The target is an (S)-ureidoglycine aminohydrolase cupin domain-containing protein from Bacillales: MIIMFFAKKLTAEEAQQLGVDTWEPWVGEPNKGTWHVEEQEVFYVTDGEVFITVNGEKYHITKDWIVSLAKDLVCEWDCPEFLKKNYKMNHEINLK

The starting design is a 63-residue minibinder: QPPGLNAAGLEGVSPPDRVILGAAFALMQYLARNPEVDPEVREELEDISRTRIRELLRKARQQ

Predicted starting complex, target first:
Amino acid sequence: MIIMFFAKKLTAEEAQQLGVDTWEPWVGEPNKGTWHVEEQEVFYVTDGEVFITVNGEKYHITKDWIVSLAKDLVCEWDCPEFLKKNYKMNHEINLK
Amino acid sequence: QPPGLNAAGLEGVSPPDRVILGAAFALMQYLARNPEVDPEVREELEDISRTRIRELLRKARQQ
């Protein structure tokens, strides 16, 4: 089974073990629309927020959350103010 | 991160306020990519930037 999308809040220990601090930093401006994901992406949020809707289910993503989006996922993206994240492309993570 | 979807998020923001927002976002991005900045300076500048971003966006959306 291919998991197209997941999101959860990480503990500090989980974030450290994944090395999210070494990932690429990015700051997002307000933005809303349909997103076709072209390459798998995983990102960890350090500040701000974004709302992601997948198959009608809305996820509120805030500080300390990790999100993984598979290639070819179609979702709705709504960043109302700003989003600070660290990300990697094509990077699988293992959460226990 | 979706490319090219930024114009709709700034609806209602006045031209002079857009200049301030642009500077605030540029500063936040610079700080995120430059780890050598003094941590106390980084925290202060990030706080100012996010406060201005929130303030100006909420102002535009109330009117």

The site consists mostly of strands. The binder's N-terminal loop lies against an aromatic patch formed by target W26, W35, W77 and Y87. Its first helix covers target V27, P30 and F82, and its second forms salt bridges with target D47, E81 and K84. All structures and binding effects described here are computed rather than measured.

The first mutant swaps L to Y at position 10, in the binder's loop. It would seem that this leaves predicted affinity higher. Leucine rests on target P30 alone, whereas tyrosine also lies against target E29 and hydrogen bonds to it. The larger ring and its hydroxyl plausibly account for the gain, which comes despite binder Q1 losing its backbone hydrogen bond to target E41. This mutant becomes the reference, the best design so far, on which further swaps are made.

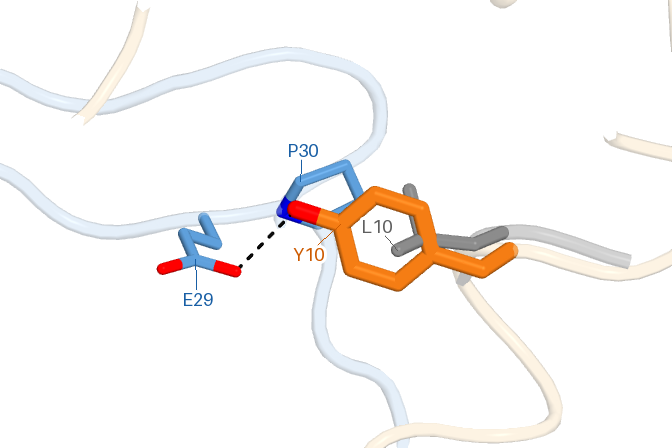
L to Y at position 10 beside target E29 and P30, with the old side chain gray, the new one orange and target residues blue. Dashes in these pictures mark polar contacts in a single prediction; the text follows the consensus of the predictions, so the two can differ.

Swapping L to Y at position 57, in the second helix, is likely a large setback. Either residue contacts target P30 and E81, but tyrosine adds no hydrogen bond, and the binder's N-terminus loses contacts with target N31, G33 and W77. The ring may be too bulky for a place that suits leucine. L57 stays.

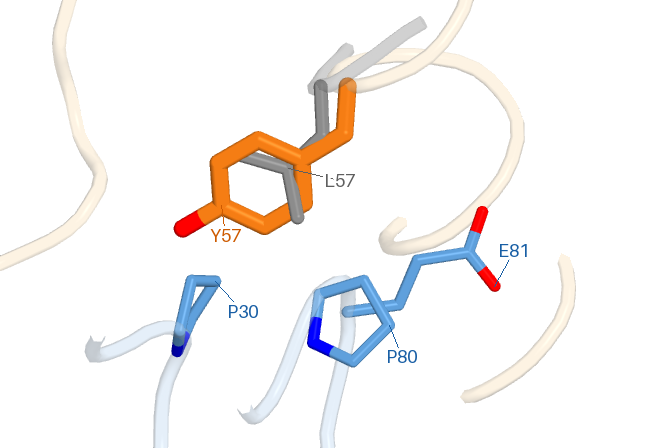
L to Y at position 57, with target P30, P80 and E81.

If the binder is edited by N to L at position 6, Y to I at position 10 and R to K at position 58, it is expected to bind less strongly. In the loop, L6 trades target N31 for E29, while I10 gives up E29 and only grazes P30. In the second helix, K58 keeps the positive charge but not the salt bridge to target E81. Either loss could matter, and none of the swaps is kept.

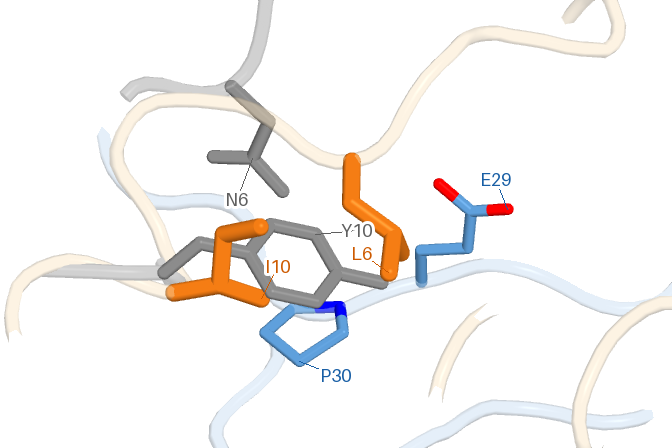
N to L at position 6 and Y to I at position 10, with target E29 and P30 and the old binder overlaid on the new pose.

What Q to N at position 1 and E to D at position 46 produce together is much weaker predicted binding. In the reference, Q1 at the loop's tip touches target W26 and W77 and hydrogen bonds to N31, while E46 in the second helix pairs with target K84. The mutant cannot be placed reliably on the target. Each side chain is a carbon shorter and may fall short of its partners, but their effects cannot be separated. The reference stands.

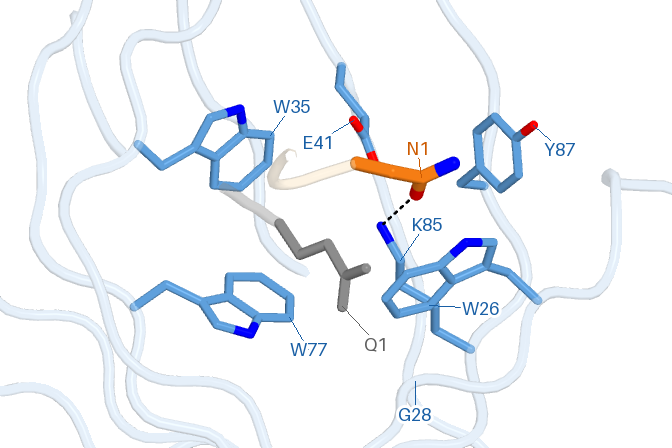
Q to N at position 1, with target W26, G28, W35, E41, W77, K85 and Y87.

Should Q to P at position 1 and P to R at position 16 be introduced, recognition of the target is predicted to continue about unaltered. P1 lacks glutamine's hydrogen bond to target N31 but sits against W26, K85 and Y87, where its nonpolar ring may compensate. Position 16, in the first helix, has no lasting target contact as either residue. Neither swap is adopted.

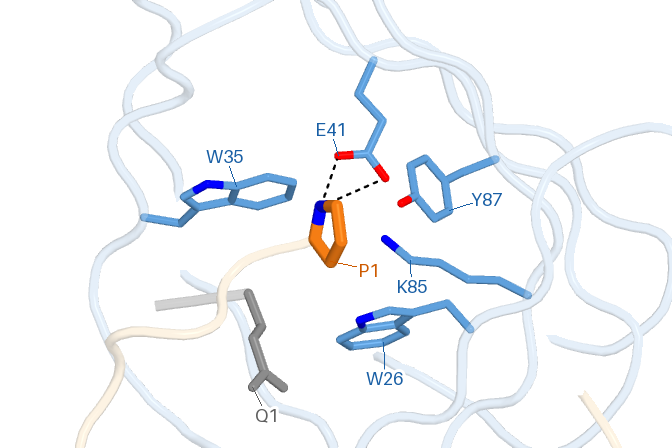
Q to P at position 1, with target W26, W35, E41, K85 and Y87 and the old binder overlaid on the new pose.

It would seem that two loop swaps, N to P at position 6 and V to F at position 13, leave computed affinity far lower. Asparagine leans on target N31, which proline only brushes, and position 13 stays off the interface. Binder L5 gains contacts with target G33, T34 and W77, while Q1 and P2 lose some of theirs. Proline may constrain the loop unfavorably, but the contacts do not explain so large a drop. Both swaps are discarded.

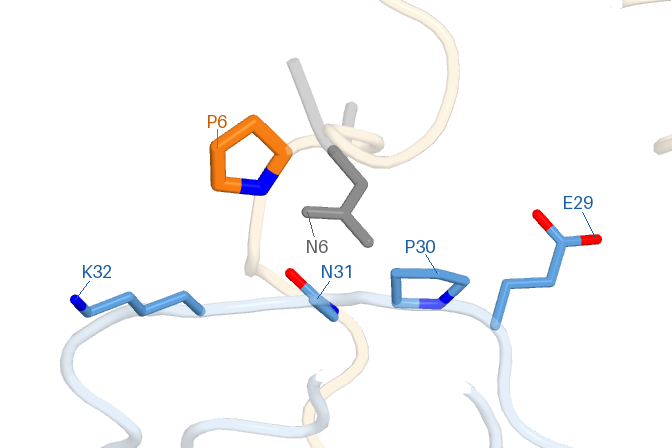
N to P at position 6, with target E29, P30, N31 and K32.

Pairing Q to P at position 1 with A to L at position 24 is likely a wash. P1 now meets target Y87 and M89, and binder P2 and P3 gain target W26 and W35, respectively. This aromatic packing may offset the lost hydrogen bonds to target N31. Position 24, in the first helix, does not engage the target before or after. The reference is unchanged.

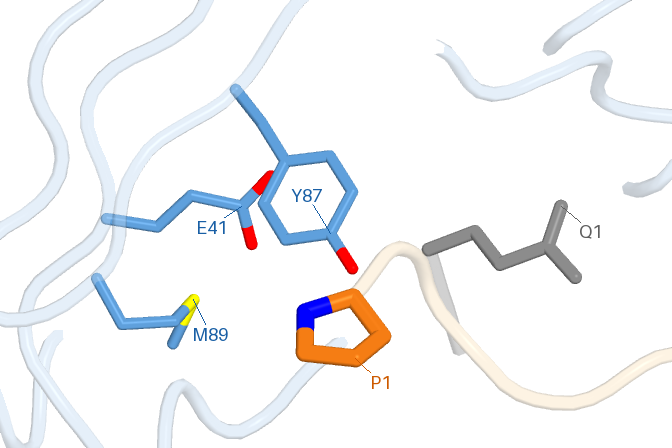
Q to P at position 1, with target E41, Y87 and M89 and the old binder overlaid on the new pose.

If the loop is edited by G to I at position 4 and G to L at position 9, the binder is predicted to bind more strongly. G9 hardly reaches target P30, whereas L9 lies across P30, N31 and K32. Position 4 goes from no stable contact to a glancing one with target N31. The added nonpolar surface at position 9 is the likelier contributor, though replacing either glycine could also stiffen the loop. Both swaps enter the reference.

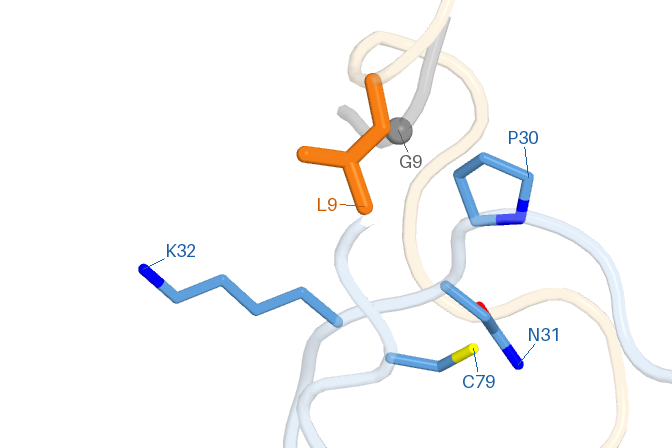
G to L at position 9, with target P30, N31, K32 and C79.

What R to H at position 33 produces is essentially unaltered binding in the model. From the first helix, arginine only skims target P25, while histidine rests on it and hydrogen bonds to its backbone. The closer contact brings no evident benefit here, and the swap is set aside.

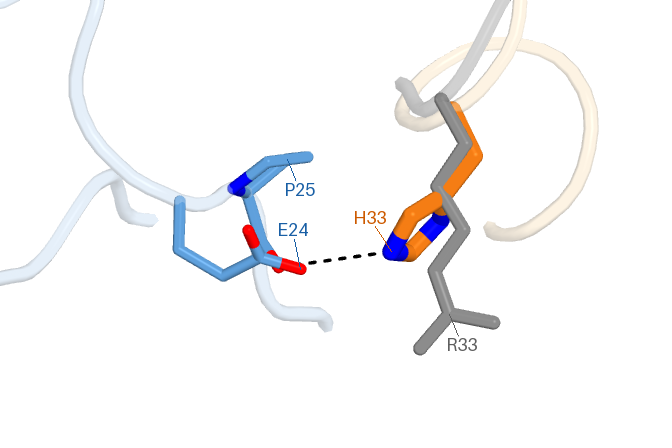
R to H at position 33, with target E24 and P25.

Should Q to R at position 29 be introduced, also in the first helix, predicted recognition deteriorates sharply. Glutamine sits against target V27, but the arginine mutant has no dependable bound arrangement, so there are no new contacts to interpret. One possibility is repulsion from binder R33, a helical turn away. The reference keeps Q29.

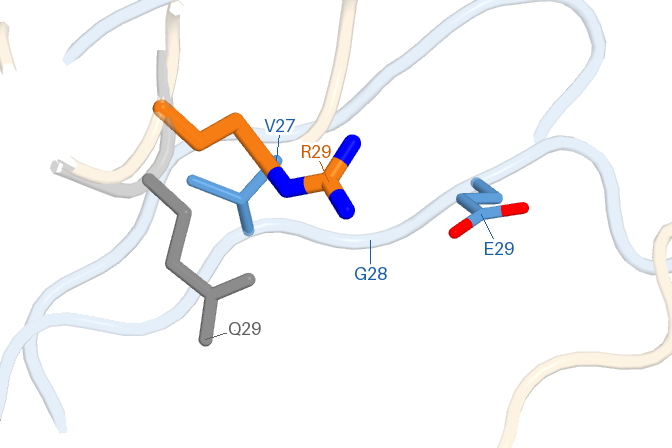
Q to R at position 29, with target V27, G28 and E29 and the mutant overlaid on the earlier design's pose.

It would seem that A to L at position 24 combined with Q to R at position 29 leaves predicted affinity far lower. In the reference, A24 is off the interface and Q29 touches target V27; the mutant's placement is again uncertain. Leucine evidently does not relieve the difficulty seen with arginine alone, and the pair is dropped.

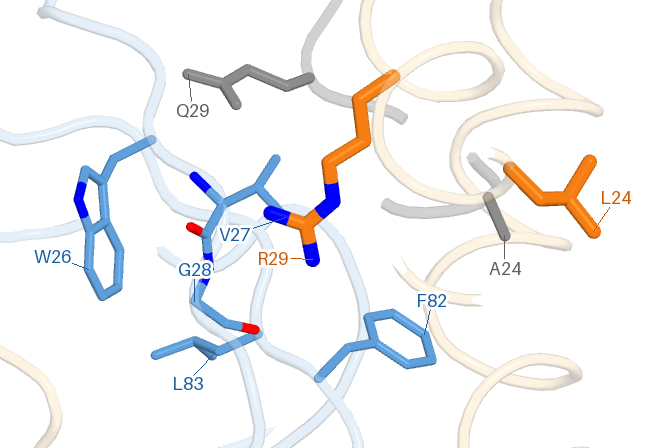
Q to R at position 29 and A to L at position 24, overlaid on the earlier design's pose, with target W26, V27, G28, F82 and L83.

Swapping Y to F at position 10 and F to I at position 25 is likely a major setback. F10 still covers target E29 and P30 but has no hydroxyl to bond with E29. In the first helix, I25 keeps target V27 and E29 but loses P30 and F82, which phenylalanine's broad ring reaches. Binder M28 also parts from target K84, and binder R58 from target E81. Both swaps may contribute, and neither is retained.

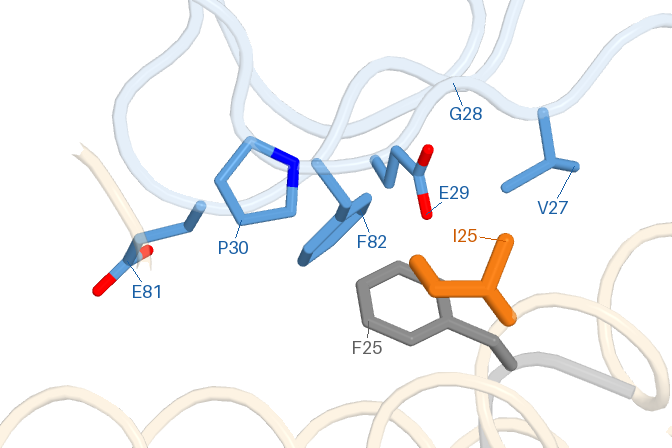
F to I at position 25, with target V27, G28, E29, P30, E81 and F82.

If the loop receives Q to R at position 1, N to E at position 6 and L to E at position 9, the binder is expected to bind less strongly. R1 holds on to target W26 and E41 but loses K85 and Y87, perhaps because the lysine repels it. E6 loses asparagine's faint contact with target N31 and K32. E9 touches the same residues as leucine, but burying a charge there may be costly. The reference stays as it is.

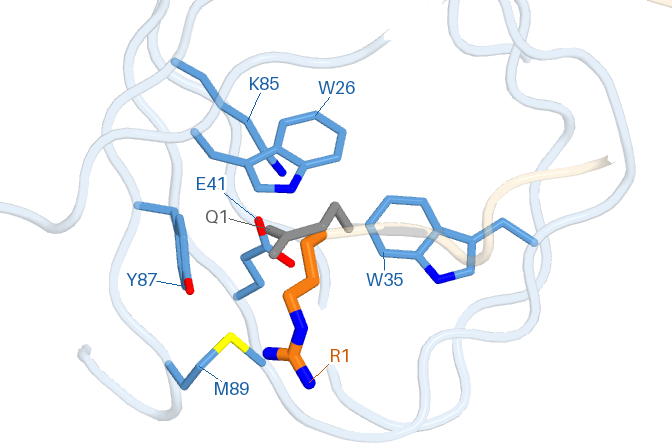
Q to R at position 1, with target W26, W35, E41, K85, Y87 and M89.

What Q to P at position 1, Q to R at position 29 and R to H at position 33 produce together is tighter predicted binding. P1 preserves the packing against target W26, K85 and Y87 without glutamine's hydrogen bonds. R29 adds a hydrogen bond to the backbone of target V27 and a salt bridge to target E29, and H33 bonds to the backbone of target P25. Removing the positive charge at position 33 may be what lets R29 settle. All three swaps pass into the reference.

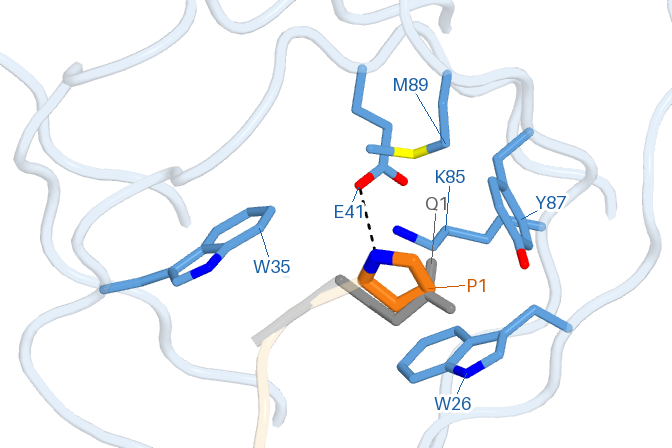
Q to P at position 1, with target W26, W35, E41, K85, Y87 and M89.

Should F to H at position 25 be introduced, recognition is predicted to deteriorate. Histidine keeps target E29 and hydrogen bonds to the backbone of E81, but gives up V27, P30 and F82. A polar bond appears to be a poor substitute for covering this hydrophobic patch, so F25 remains.

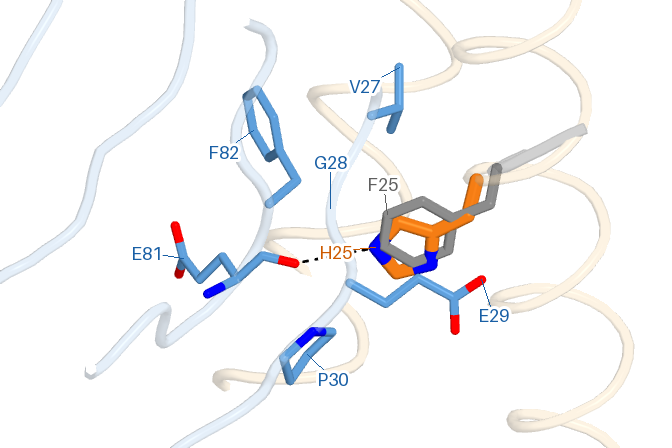
F to H at position 25, with target V27, G28, E29, P30, E81 and F82.

Reverting P to Q at position 1 is likely neutral. Glutamine contacts the same target W26, K85 and Y87 and regains the backbone hydrogen bond to E41, while binder P2 loses target W26. This suggests that the reference's latest gain comes from R29 and H33 together. The mutant also differs from the lone Q to R mutant only at position 33, so the effect of R29 depends on that neighbor. P1 stays.

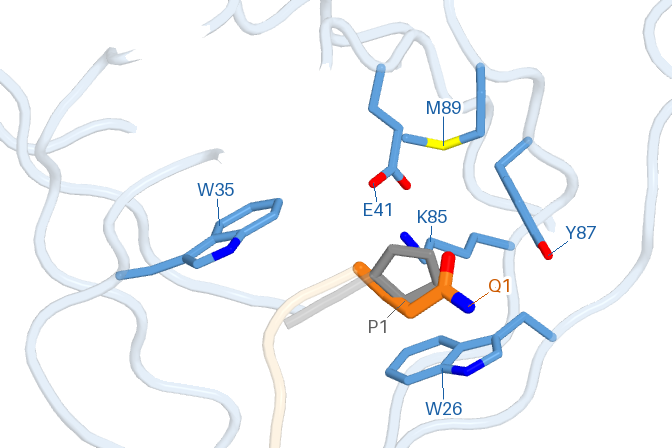
P to Q at position 1, with target W26, W35, E41, K85, Y87 and M89.

It would seem that E to D at position 46 and R to H at position 50 leave modelled affinity far lower. In the reference's second helix, E46 bridges to target K84, and R50 bridges to target D47 while lying on F82. No trustworthy pose emerges for the mutant. A shorter acid and a shorter, mostly neutral histidine probably cannot sustain those pairings, though neither swap is tested alone. Both are rejected.

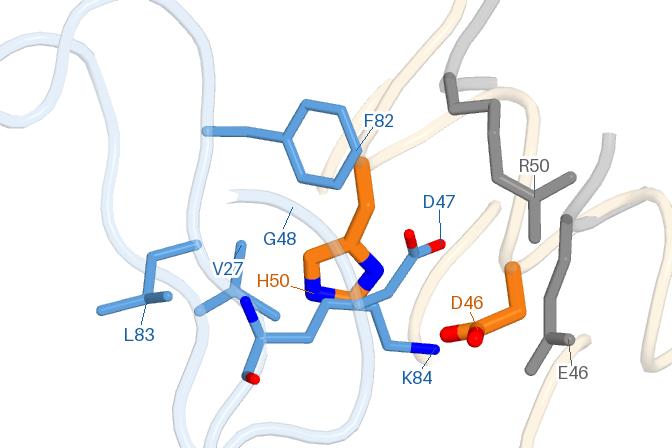
R to H at position 50 and E to D at position 46, overlaid on the earlier design's pose, with target V27, D47, G48, F82, L83 and K84.

The best design overall carries P1, I4, L9, Y10, R29 and H33, has a confidently modelled interface, and is predicted to be far better than the start: PPPILNAALYEGVSPPDRVILGAAFALMRYLAHNPEVDPEVREELEDISRTRIRELLRKARQQ

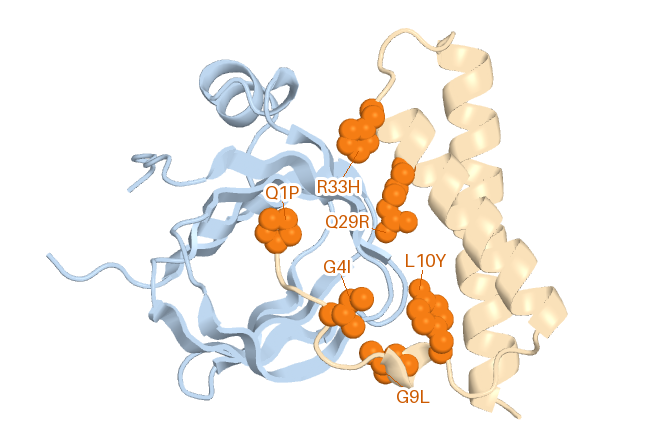
The final complex, with the target pale blue, the binder pale orange and the side chains that differ from the start as orange spheres.

Against this target, the predictions favor a hydrophobic aromatic ring at binder position 25, spanning target V27, P30 and F82. In the loop they favor tyrosine at position 10, which packs and hydrogen bonds at target E29, and leucine at position 9 over target P30 to K32, introduced together with I4. Proline and glutamine serve about equally at position 1, against target W26 and Y87. Arginine at position 29 is favored with histidine at position 33, but strongly disfavored with arginine there. In the second helix, the preferred design keeps long charged side chains, with E46, R50 and R58 facing target K84, D47 and E81, and leucine at position 57.

The predictions argue directly against tyrosine at position 57 and histidine at position 25. On the less certain evidence of combined swaps, they also discourage shortening the salt-bridging side chains, removing the hydroxyl at position 10 or the ring at position 25, placing proline at position 6, and adding charges to the N-terminal loop.